# A nanobody against Synchytrium LAMTOR5

Target, late endosomal/lysosomal adaptor and MAPK and MTOR activator 5 from Synchytrium (possibly one domain): MEKDLTSALDALANTPKVKGVIAVDSQGLPLGHRGSAEASASPLFESISSKATKIVSQISNGTGLDVLITVESDMQTLYIQRNTDVTIGIYKASQ

Starting nanobody: DVQLVESGGGLVQPGGSLRLSCAASESLSRLAARAWYRQGPGEQRELVAVIFSAELDLYADSVKGRFTISRDNAKNMVYLLMSNLRPEDTAVYYCNRLLGGPWGQGTQVTVSS

Predicted structure:
């Protein structure tokens, strides 16, 4: 995981229009970050992803689900993907 | 739990093309990010491409402009179209979630004259 994580973060951060990327564990602790993403945001990413998963699971009656969260603002689009114990956040410029 | 099976690898000459396929055992969530990774001889596994949606595709610098990731939700398939292949693209290619889970056996791609 650690080597795969490093490779994934580097590749994502080097993608055009990606301003930052962060990965957090299930405790909300930073596993790594690049660019404009700051480690201090780690608890927020975990909280958002876990709450979204909980909402979706209530609608789905507890069925395990992949969740992708997209947050659009005027300047950036934020993508948040949760895979079991890891949440990744990607800051991408809108243009 | 959805199982993903890679196929489509083979031996190809430099400059050639291959299309790798990733088949799901059950319906794929169209919202989940899917990724291709590769591991060359004696190397660490590295991310090659990610697809979040039809409009968001991300690529490692080493393959940008040569590889294209795509998905077909009707067929529960994710693809990696590889063109202008080079010897350094030789690797076992794996399909998984963006930040992996259990790894499959992968599909071998060998680029050699």
């Amino acid at each position: 995981m650690e080597k795969d994580l490093t490779s994934a973060l580097d590749a994502l951060a080097n993608t055009p229009k990606v301003k930052g990327v962060i990965a957090v564990d299930s405790q909300g602790l930073p596993l790594g970050h690049r660019g404009s993403a700051e480690a201090s945001a780690s608890p927020l990413f975990e909280s958002i992803s876990s709450k979204a998963t909980k909402i979706v699971s209530q609608i789905s009656n507890g069925t395990g689900l992949d969740v992708l969260i997209t947050v659009e603002s005027d300047m950036q689009t934020l993508y948040i993907q949760r895979n079991t114990d890891v949440t990744i956040g990607i800051y991408k410029a809108s243009q | 739990d959805v199982q993903l099976v890679e196929s489509g690898g083979g031996l190809v000459q430099p400059g050639g093309s291959l299309r790798l396929s990733c088949a799901a055992s059950e319906s794929l969530s169209r919202l989940a990010a899917r990724a291709w990774y590769r591991q060359g001889p004696g190397e660490q596994r590295e991310l090659v491409a990610v697809i979040f949606s039809a409009e968001l595709d991300l690529y490692a610098d080493s393959v940008k402009g040569r590889f294209t990731i795509s998905r077909d939700n009707a067929k529960n398939m994710v693809y990696l179209l590889m063109s202008n292949l080079r010897p350094e693209d030789t690797a076992v290619y794996y399909c998984n979630r963006l930040l992996g889970g259990p790894w499959g056996q992968g599909t071998q791609v060998t680029v050699s004259s």

The site spans a target helix (D4, A8, A11, L12), strands (L68, Y79, Q81, N83, I88, I90, K92) and loops (T15, D66). All structures and binding effects here are computed, not measured.

Numbering is sequential along each chain, not an antibody scheme. Substituted residues belong to the binder, and their partners to the target. Each candidate is built from and compared with the reference, the best design so far.

## The charged edges

Candidate 1 makes R34S (CDR1) and R97Y (CDR3), replacing arginines that both form salt bridges with the target's D66. Is it a better binder?

Prediction: No, they are on par. S34 has no steady partner and Y97 only grazes N83, so these bridges appear dispensable in the starting design.

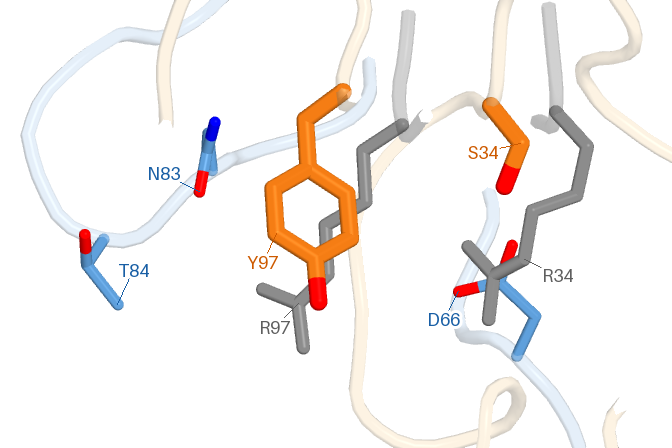
R97Y and R34S near target D66, N83 and T84, with old side chains gray, new ones orange and target residues blue. Here and below, any dashes link polar atoms that lie close in one sampled model; only those that persist from model to model count as bonds in the text.

Candidate 2 pairs R34G, removing one D66 bridge, with L56M in CDR2, where leucine packs against Y79 and K92. Is this affinity-enhancing or affinity-reducing?

Prediction: Neither. G34 makes no lasting contact, while methionine, also flexible and nonpolar, keeps both of leucine's partners.

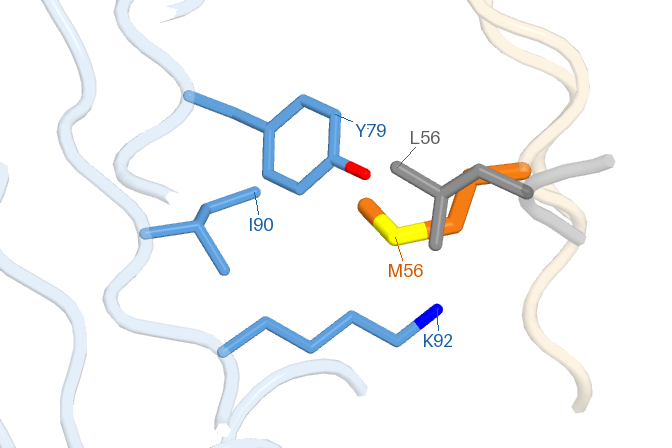
L56M beside target Y79, I90 and K92.

## The helix and neighboring strands

Candidate 3 makes L31E (CDR1) and L58I (CDR2). L31 brushes L68 and Q81; L58 rests on L12 and T15. Does this help, hurt or do neither?

Prediction: It is neutral. E31 loses contacts that were already marginal, and I58 preserves the nonpolar packing, adding A11.

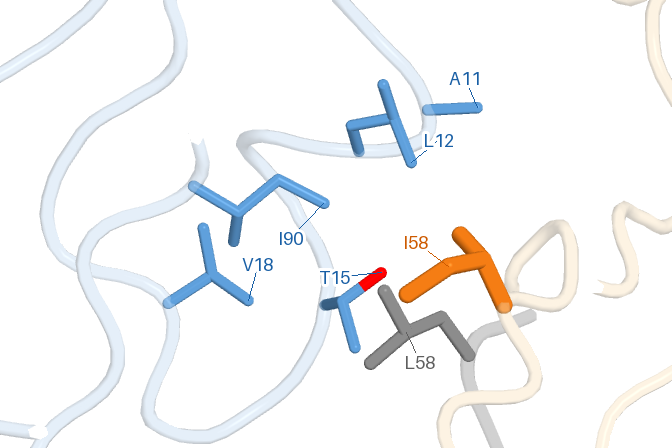
L58I beside target A11, L12 and T15.

Candidate 4 combines L58Y, at the L12 and T15 contact, with L99N in CDR3. L99 packs against L5, V86 and I88, and has a backbone hydrogen bond with N83. What is the expected outcome?

Prediction: Probably diminished binding. No reliable pose emerges. Asparagine may suit that hydrophobic patch poorly, or tyrosine may crowd position 58.

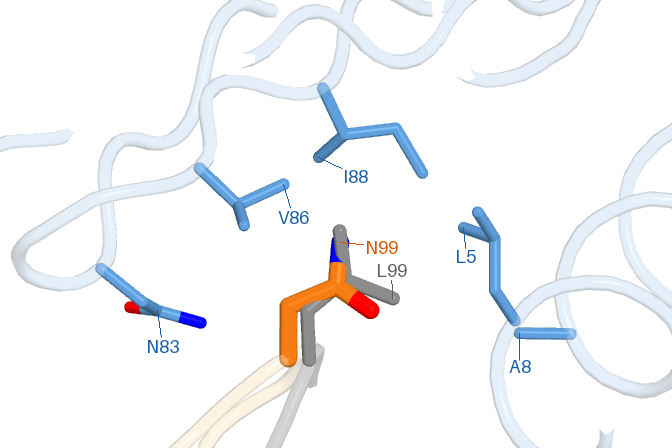
L99N laid onto the earlier pose, near target L5, V86 and I88.

Candidate 5 makes L31W, L98P and L99K. L31 lightly contacts L68 and Q81, while both CDR3 leucines touch I88. Does it bind better than the reference?

Prediction: No, it is poorer, and its placement is uncertain. Tryptophan adds bulk, proline constrains the backbone and lysine brings charge to a nonpolar patch; any could be responsible.

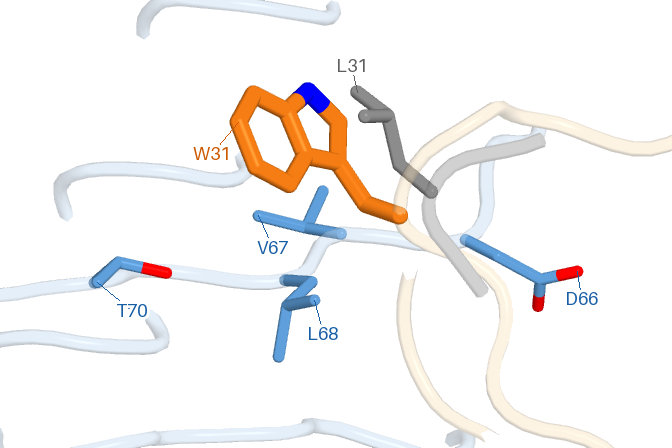
L31W laid onto the earlier pose, near target D66 and L68.

Candidate 6 makes F52R and L56K in CDR2. F52 covers L68 and I90, and L56 meets Y79 and K92. Should affinity rise or fall?

Prediction: It should fall. The model finds no convincing arrangement, plausibly because positive charges replace hydrophobic packing near the target's own positive K92.

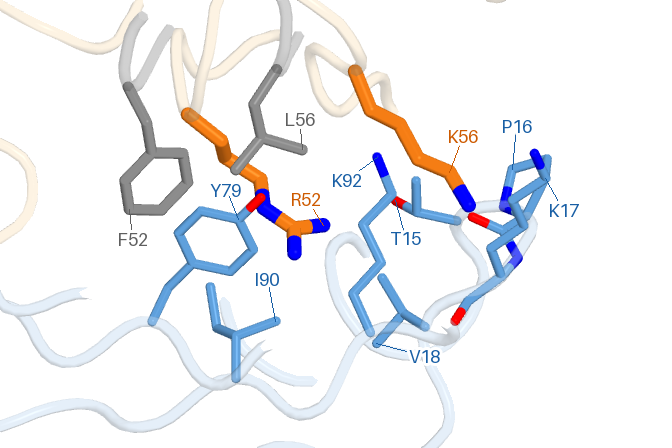
F52R and L56K laid onto the earlier pose, near target Y79, I90 and K92.

Candidate 7 makes A33E (CDR1) and L98A. A33 touches Q81 and has a backbone hydrogen bond with it; L98 packs against I88. Helpful, harmful or neutral?

Prediction: Neutral. E33 hydrogen-bonds to N83, and the binder's L31 takes up a backbone bond with Q81. These gains may offset A98's faint contact with A8 and I88.

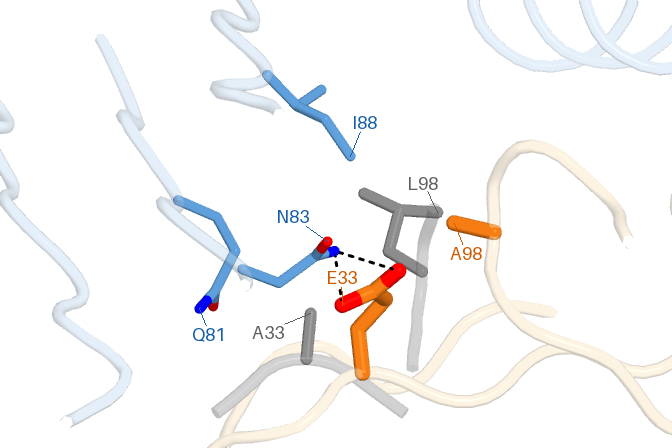
A33E and L98A beside target Q81, N83 and I88.

Candidate 8 makes F52I, L56R and R97L, altering contacts with L68 and I90, with Y79 and K92, and with D66, respectively. How is binding likely to change?

Prediction: It probably weakens, with no dependable pose. As in candidate 6, the ring at 52 disappears and position 56 turns positive, so either is a suspect.

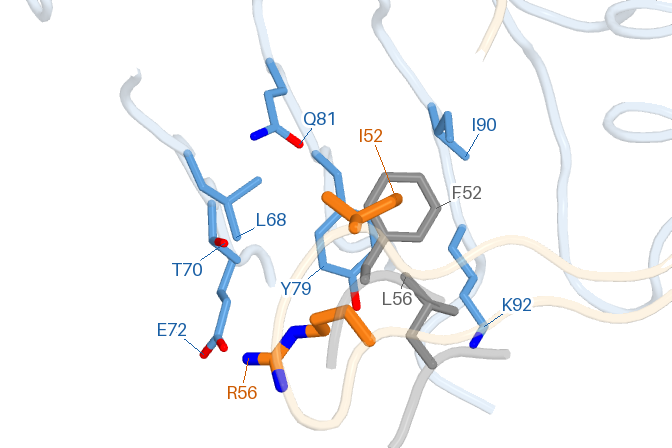
F52I and L56R near target L68, Y79, I90 and K92.

Candidate 9 makes L58E, L98F and L99V. The leucines touch L12 and T15, I88, and the L5 patch, respectively. Is this the better binder?

Prediction: No, they are comparable. E58 keeps only T15 and V99 only L5, while F98 reaches L12 as well as I88, perhaps compensating.

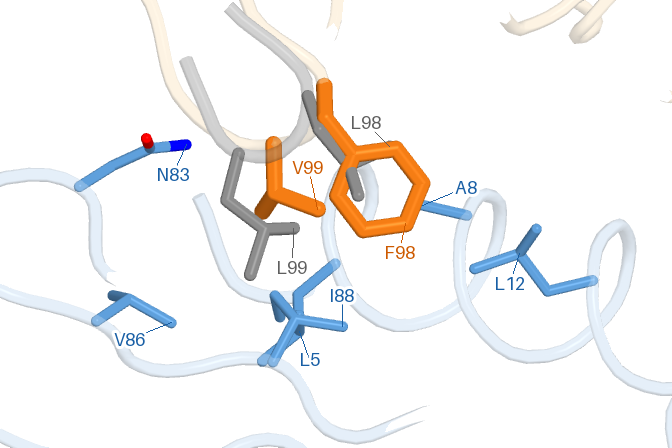
L99V and L98F among target L5, L12 and I88.

## Around the target's Q81 and N83

Candidate 10 makes A32Y and A33S in CDR1, where the alanines touch D66 and Q81, respectively. Does this enhance or reduce affinity?

Prediction: It enhances affinity, and this becomes the reference. Y32 packs against D66 and S33 hydrogen-bonds to Q81. The binder's L31 and L98 gain backbone bonds with Q81 and N83, suggesting that the loops seat better, though neither substitution is tested alone.

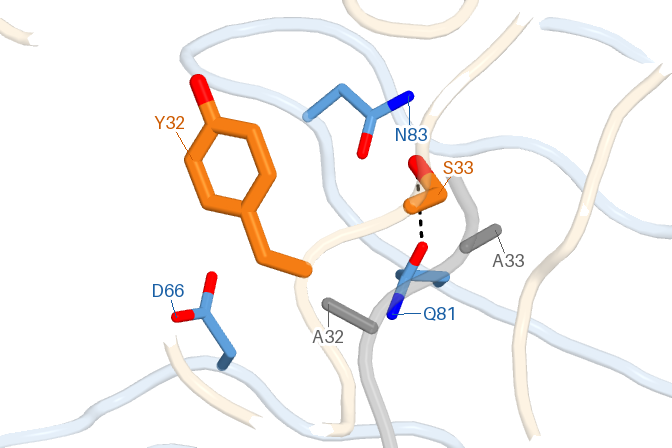
A32Y and A33S beside target D66, Q81 and N83.

Candidate 11 makes L31R and L98W. L31 now packs against D66 and L68 besides bonding to Q81; L98 touches I88 and bonds to N83. Does this help or hurt?

Prediction: It hurts badly. R31 retains only L68. W98 adds A8, L12 and I90, but the binder's framework loses its R45 bridge to D4 and its L47 packing against A11 and L12. The large ring may displace it from the helix.

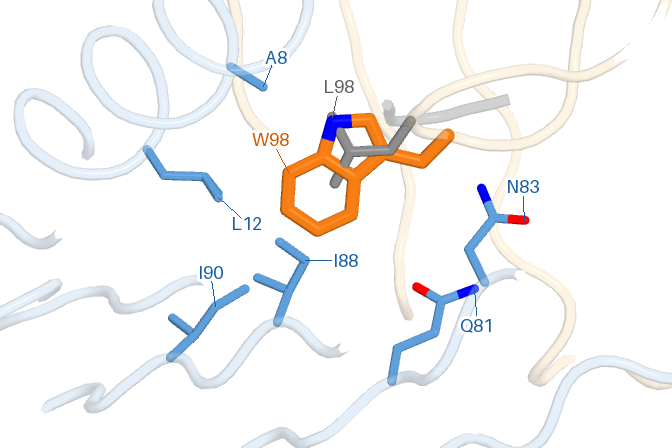
L98W among target A8, L12, I88 and I90.

Candidate 12 makes L31Y, F52Y and L99N. In this reference, L31 touches D66, L68 and Q81; F52 touches Q81 and I90; and L99 touches L5, A8 and I88. What outcome is expected?

Prediction: Probably much weaker binding. Y31 loses D66, Y52 hydrogen-bonds to the target's backbone, and N99 trades its partners for N83 and V86. The new polar bonds may not repay the lost hydrophobic packing.

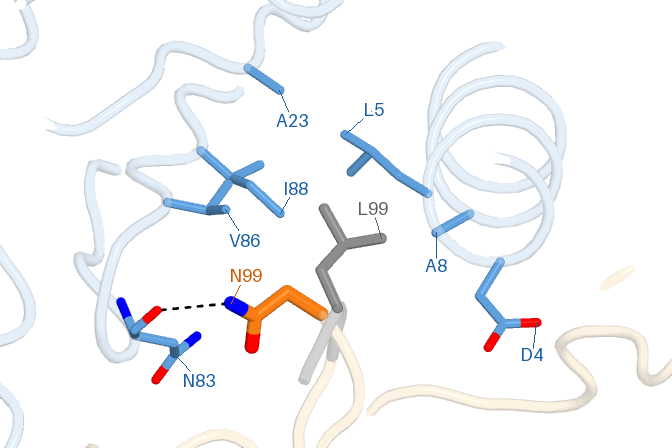
L99N near target L5, N83, V86 and I88.

Candidate 13 makes A54N, at a CDR2 position with no steady partner, and L98F, at the I88 and N83 contact. Is it an improvement?

Prediction: No, it is a poorer binder. N54 stays unengaged and F98 adds A8, but the binder's S33 loses Q81 and its L47 loses A11 and L12. Candidate 9 tolerates F98 alongside the smaller V99, so any crowding may depend on its neighbors.

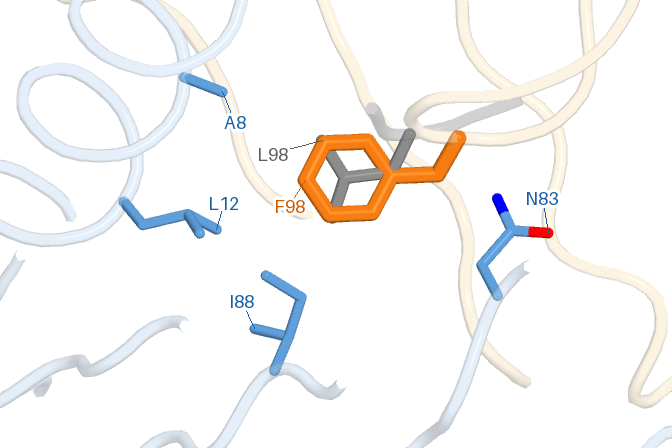
L98F beside target A8, L12 and I88.

## Across the strands, from D66 to K92

Candidate 14 makes S33N, L56Y and L58E. S33 bonds to Q81, L56 packs against Y79, and L58 against L12 and T15. Is this expected to raise or lower affinity?

Prediction: It raises affinity greatly, giving a new reference. N33 hydrogen-bonds to both Q81 and N83, and Y56 spans Y79 and I90. E58 keeps L12, hydrogen-bonds to T15 and forms a salt bridge with K92. Candidate 9 carries E58 without that bridge or a gain, so the combination probably matters.

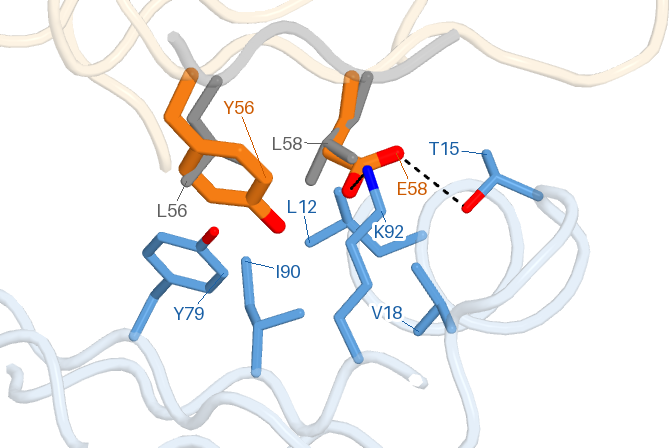
L58E and L56Y beside target T15, Y79, I90 and K92.

Candidate 15 makes N33S, R97N and L98W. N33 links Q81 and N83, R97 links D66 and N83, and L98 touches N83 and I88. How does it rate?

Prediction: It hurts severely, leaving no trustworthy pose. Shorter side chains at 33 and 97 may break the polar network, while tryptophan may crowd the helix.

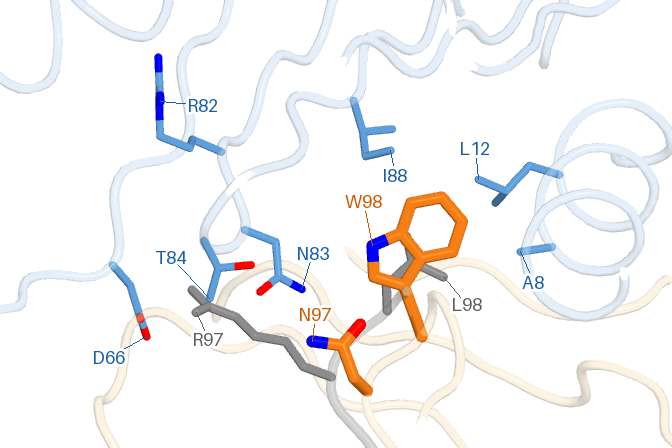
L98W and R97N near target D66, N83 and I88.

Candidate 16 makes L31F, R97K and L98F, at residues touching D66, L68 and Q81; D66 and N83; and N83 and I88, respectively. What should happen to binding?

Prediction: It probably drops sharply. F31 keeps its partners, and K97 keeps the salt bridge but loses the N83 hydrogen bond. F98 adds A8 and L12 as the binder's L47 loses its backbone bond with S7. These modest shifts only partly explain the drop.

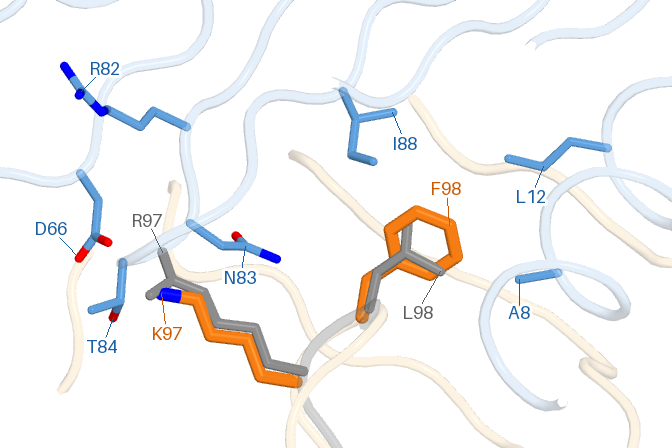
L98F and R97K near target A8, L12, D66 and N83.

Candidate 17 makes F52Y, E58Y and R97L. F52 packs against I90, E58 engages L12, T15 and K92, and R97 engages D66 and N83. Does it outdo the reference?

Prediction: No, it is far poorer and has no credible placement. Neither replacement at 58 or 97 can form a salt bridge, a likely cost, and Y52 adds a hydroxyl to a hydrophobic contact.

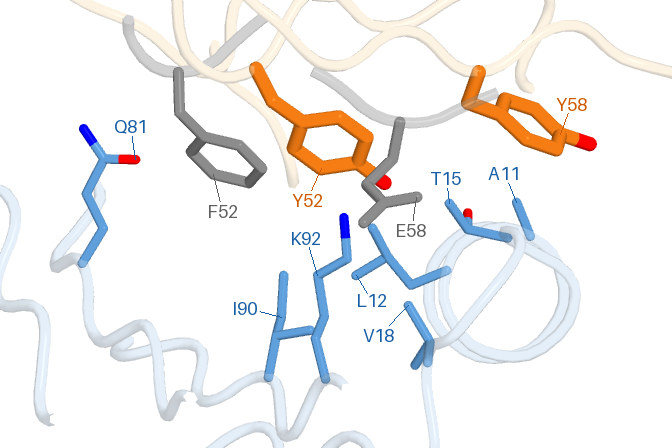
F52Y and E58Y near target T15, I90 and K92.

Candidate 18 makes Y56F and D57N in CDR2. Y56 packs against Y79 and I90, while D57 just reaches K92. Is this affinity-enhancing or affinity-reducing?

Prediction: Strongly reducing. F56 keeps both partners and adds K92, N57 has no steady contact, and the binder's L47 loses L12. The missing hydroxyl or negative charge may matter, but the contacts do not explain so large a loss.

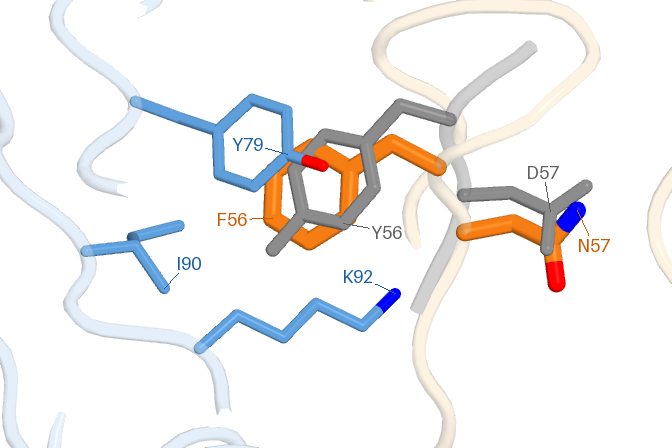
Y56F and D57N beside target Y79, I90 and K92.

## What the target wants

Candidate 14 is the best overall, carrying A32Y, A33N, L56Y and L58E. It is predicted to bind far better than the starting nanobody, with moderate confidence in its modelled interface.

Final sequence: DVQLVESGGGLVQPGGSLRLSCAASESLSRLYNRAWYRQGPGEQRELVAVIFSAEYDEYADSVKGRFTISRDNAKNMVYLLMSNLRPEDTAVYYCNRLLGGPWGQGTQVTVSS

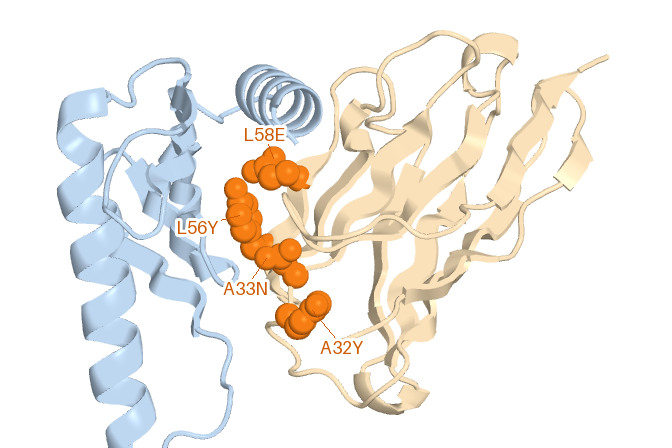
The final complex, with the target pale blue, the binder pale orange and side chains that differ from the start as orange spheres.

The predictions favor hydrophobic packing bordered by well-placed polar groups, although substitutions made together leave individual contributions uncertain. In CDR1, they favor L31 against the target's L68, Y32 against D66, and an amide at 33 linking Q81 and N83. In CDR2, they favor F52 and Y56 over I90, with acidic residues at 57 and 58 near K92. In CDR3, they favor R97 between D66 and N83, and leucines at 98 and 99 against I88 and L5. The framework's R45 and L47 should stay seated on the target's helix.

They argue against positive charge at binder positions 52 and 56, polar side chains at 99, and large rings at 31 or 98 once the loops are seated. Extra contacts at 98 are no gain when the framework loses its hold on the helix.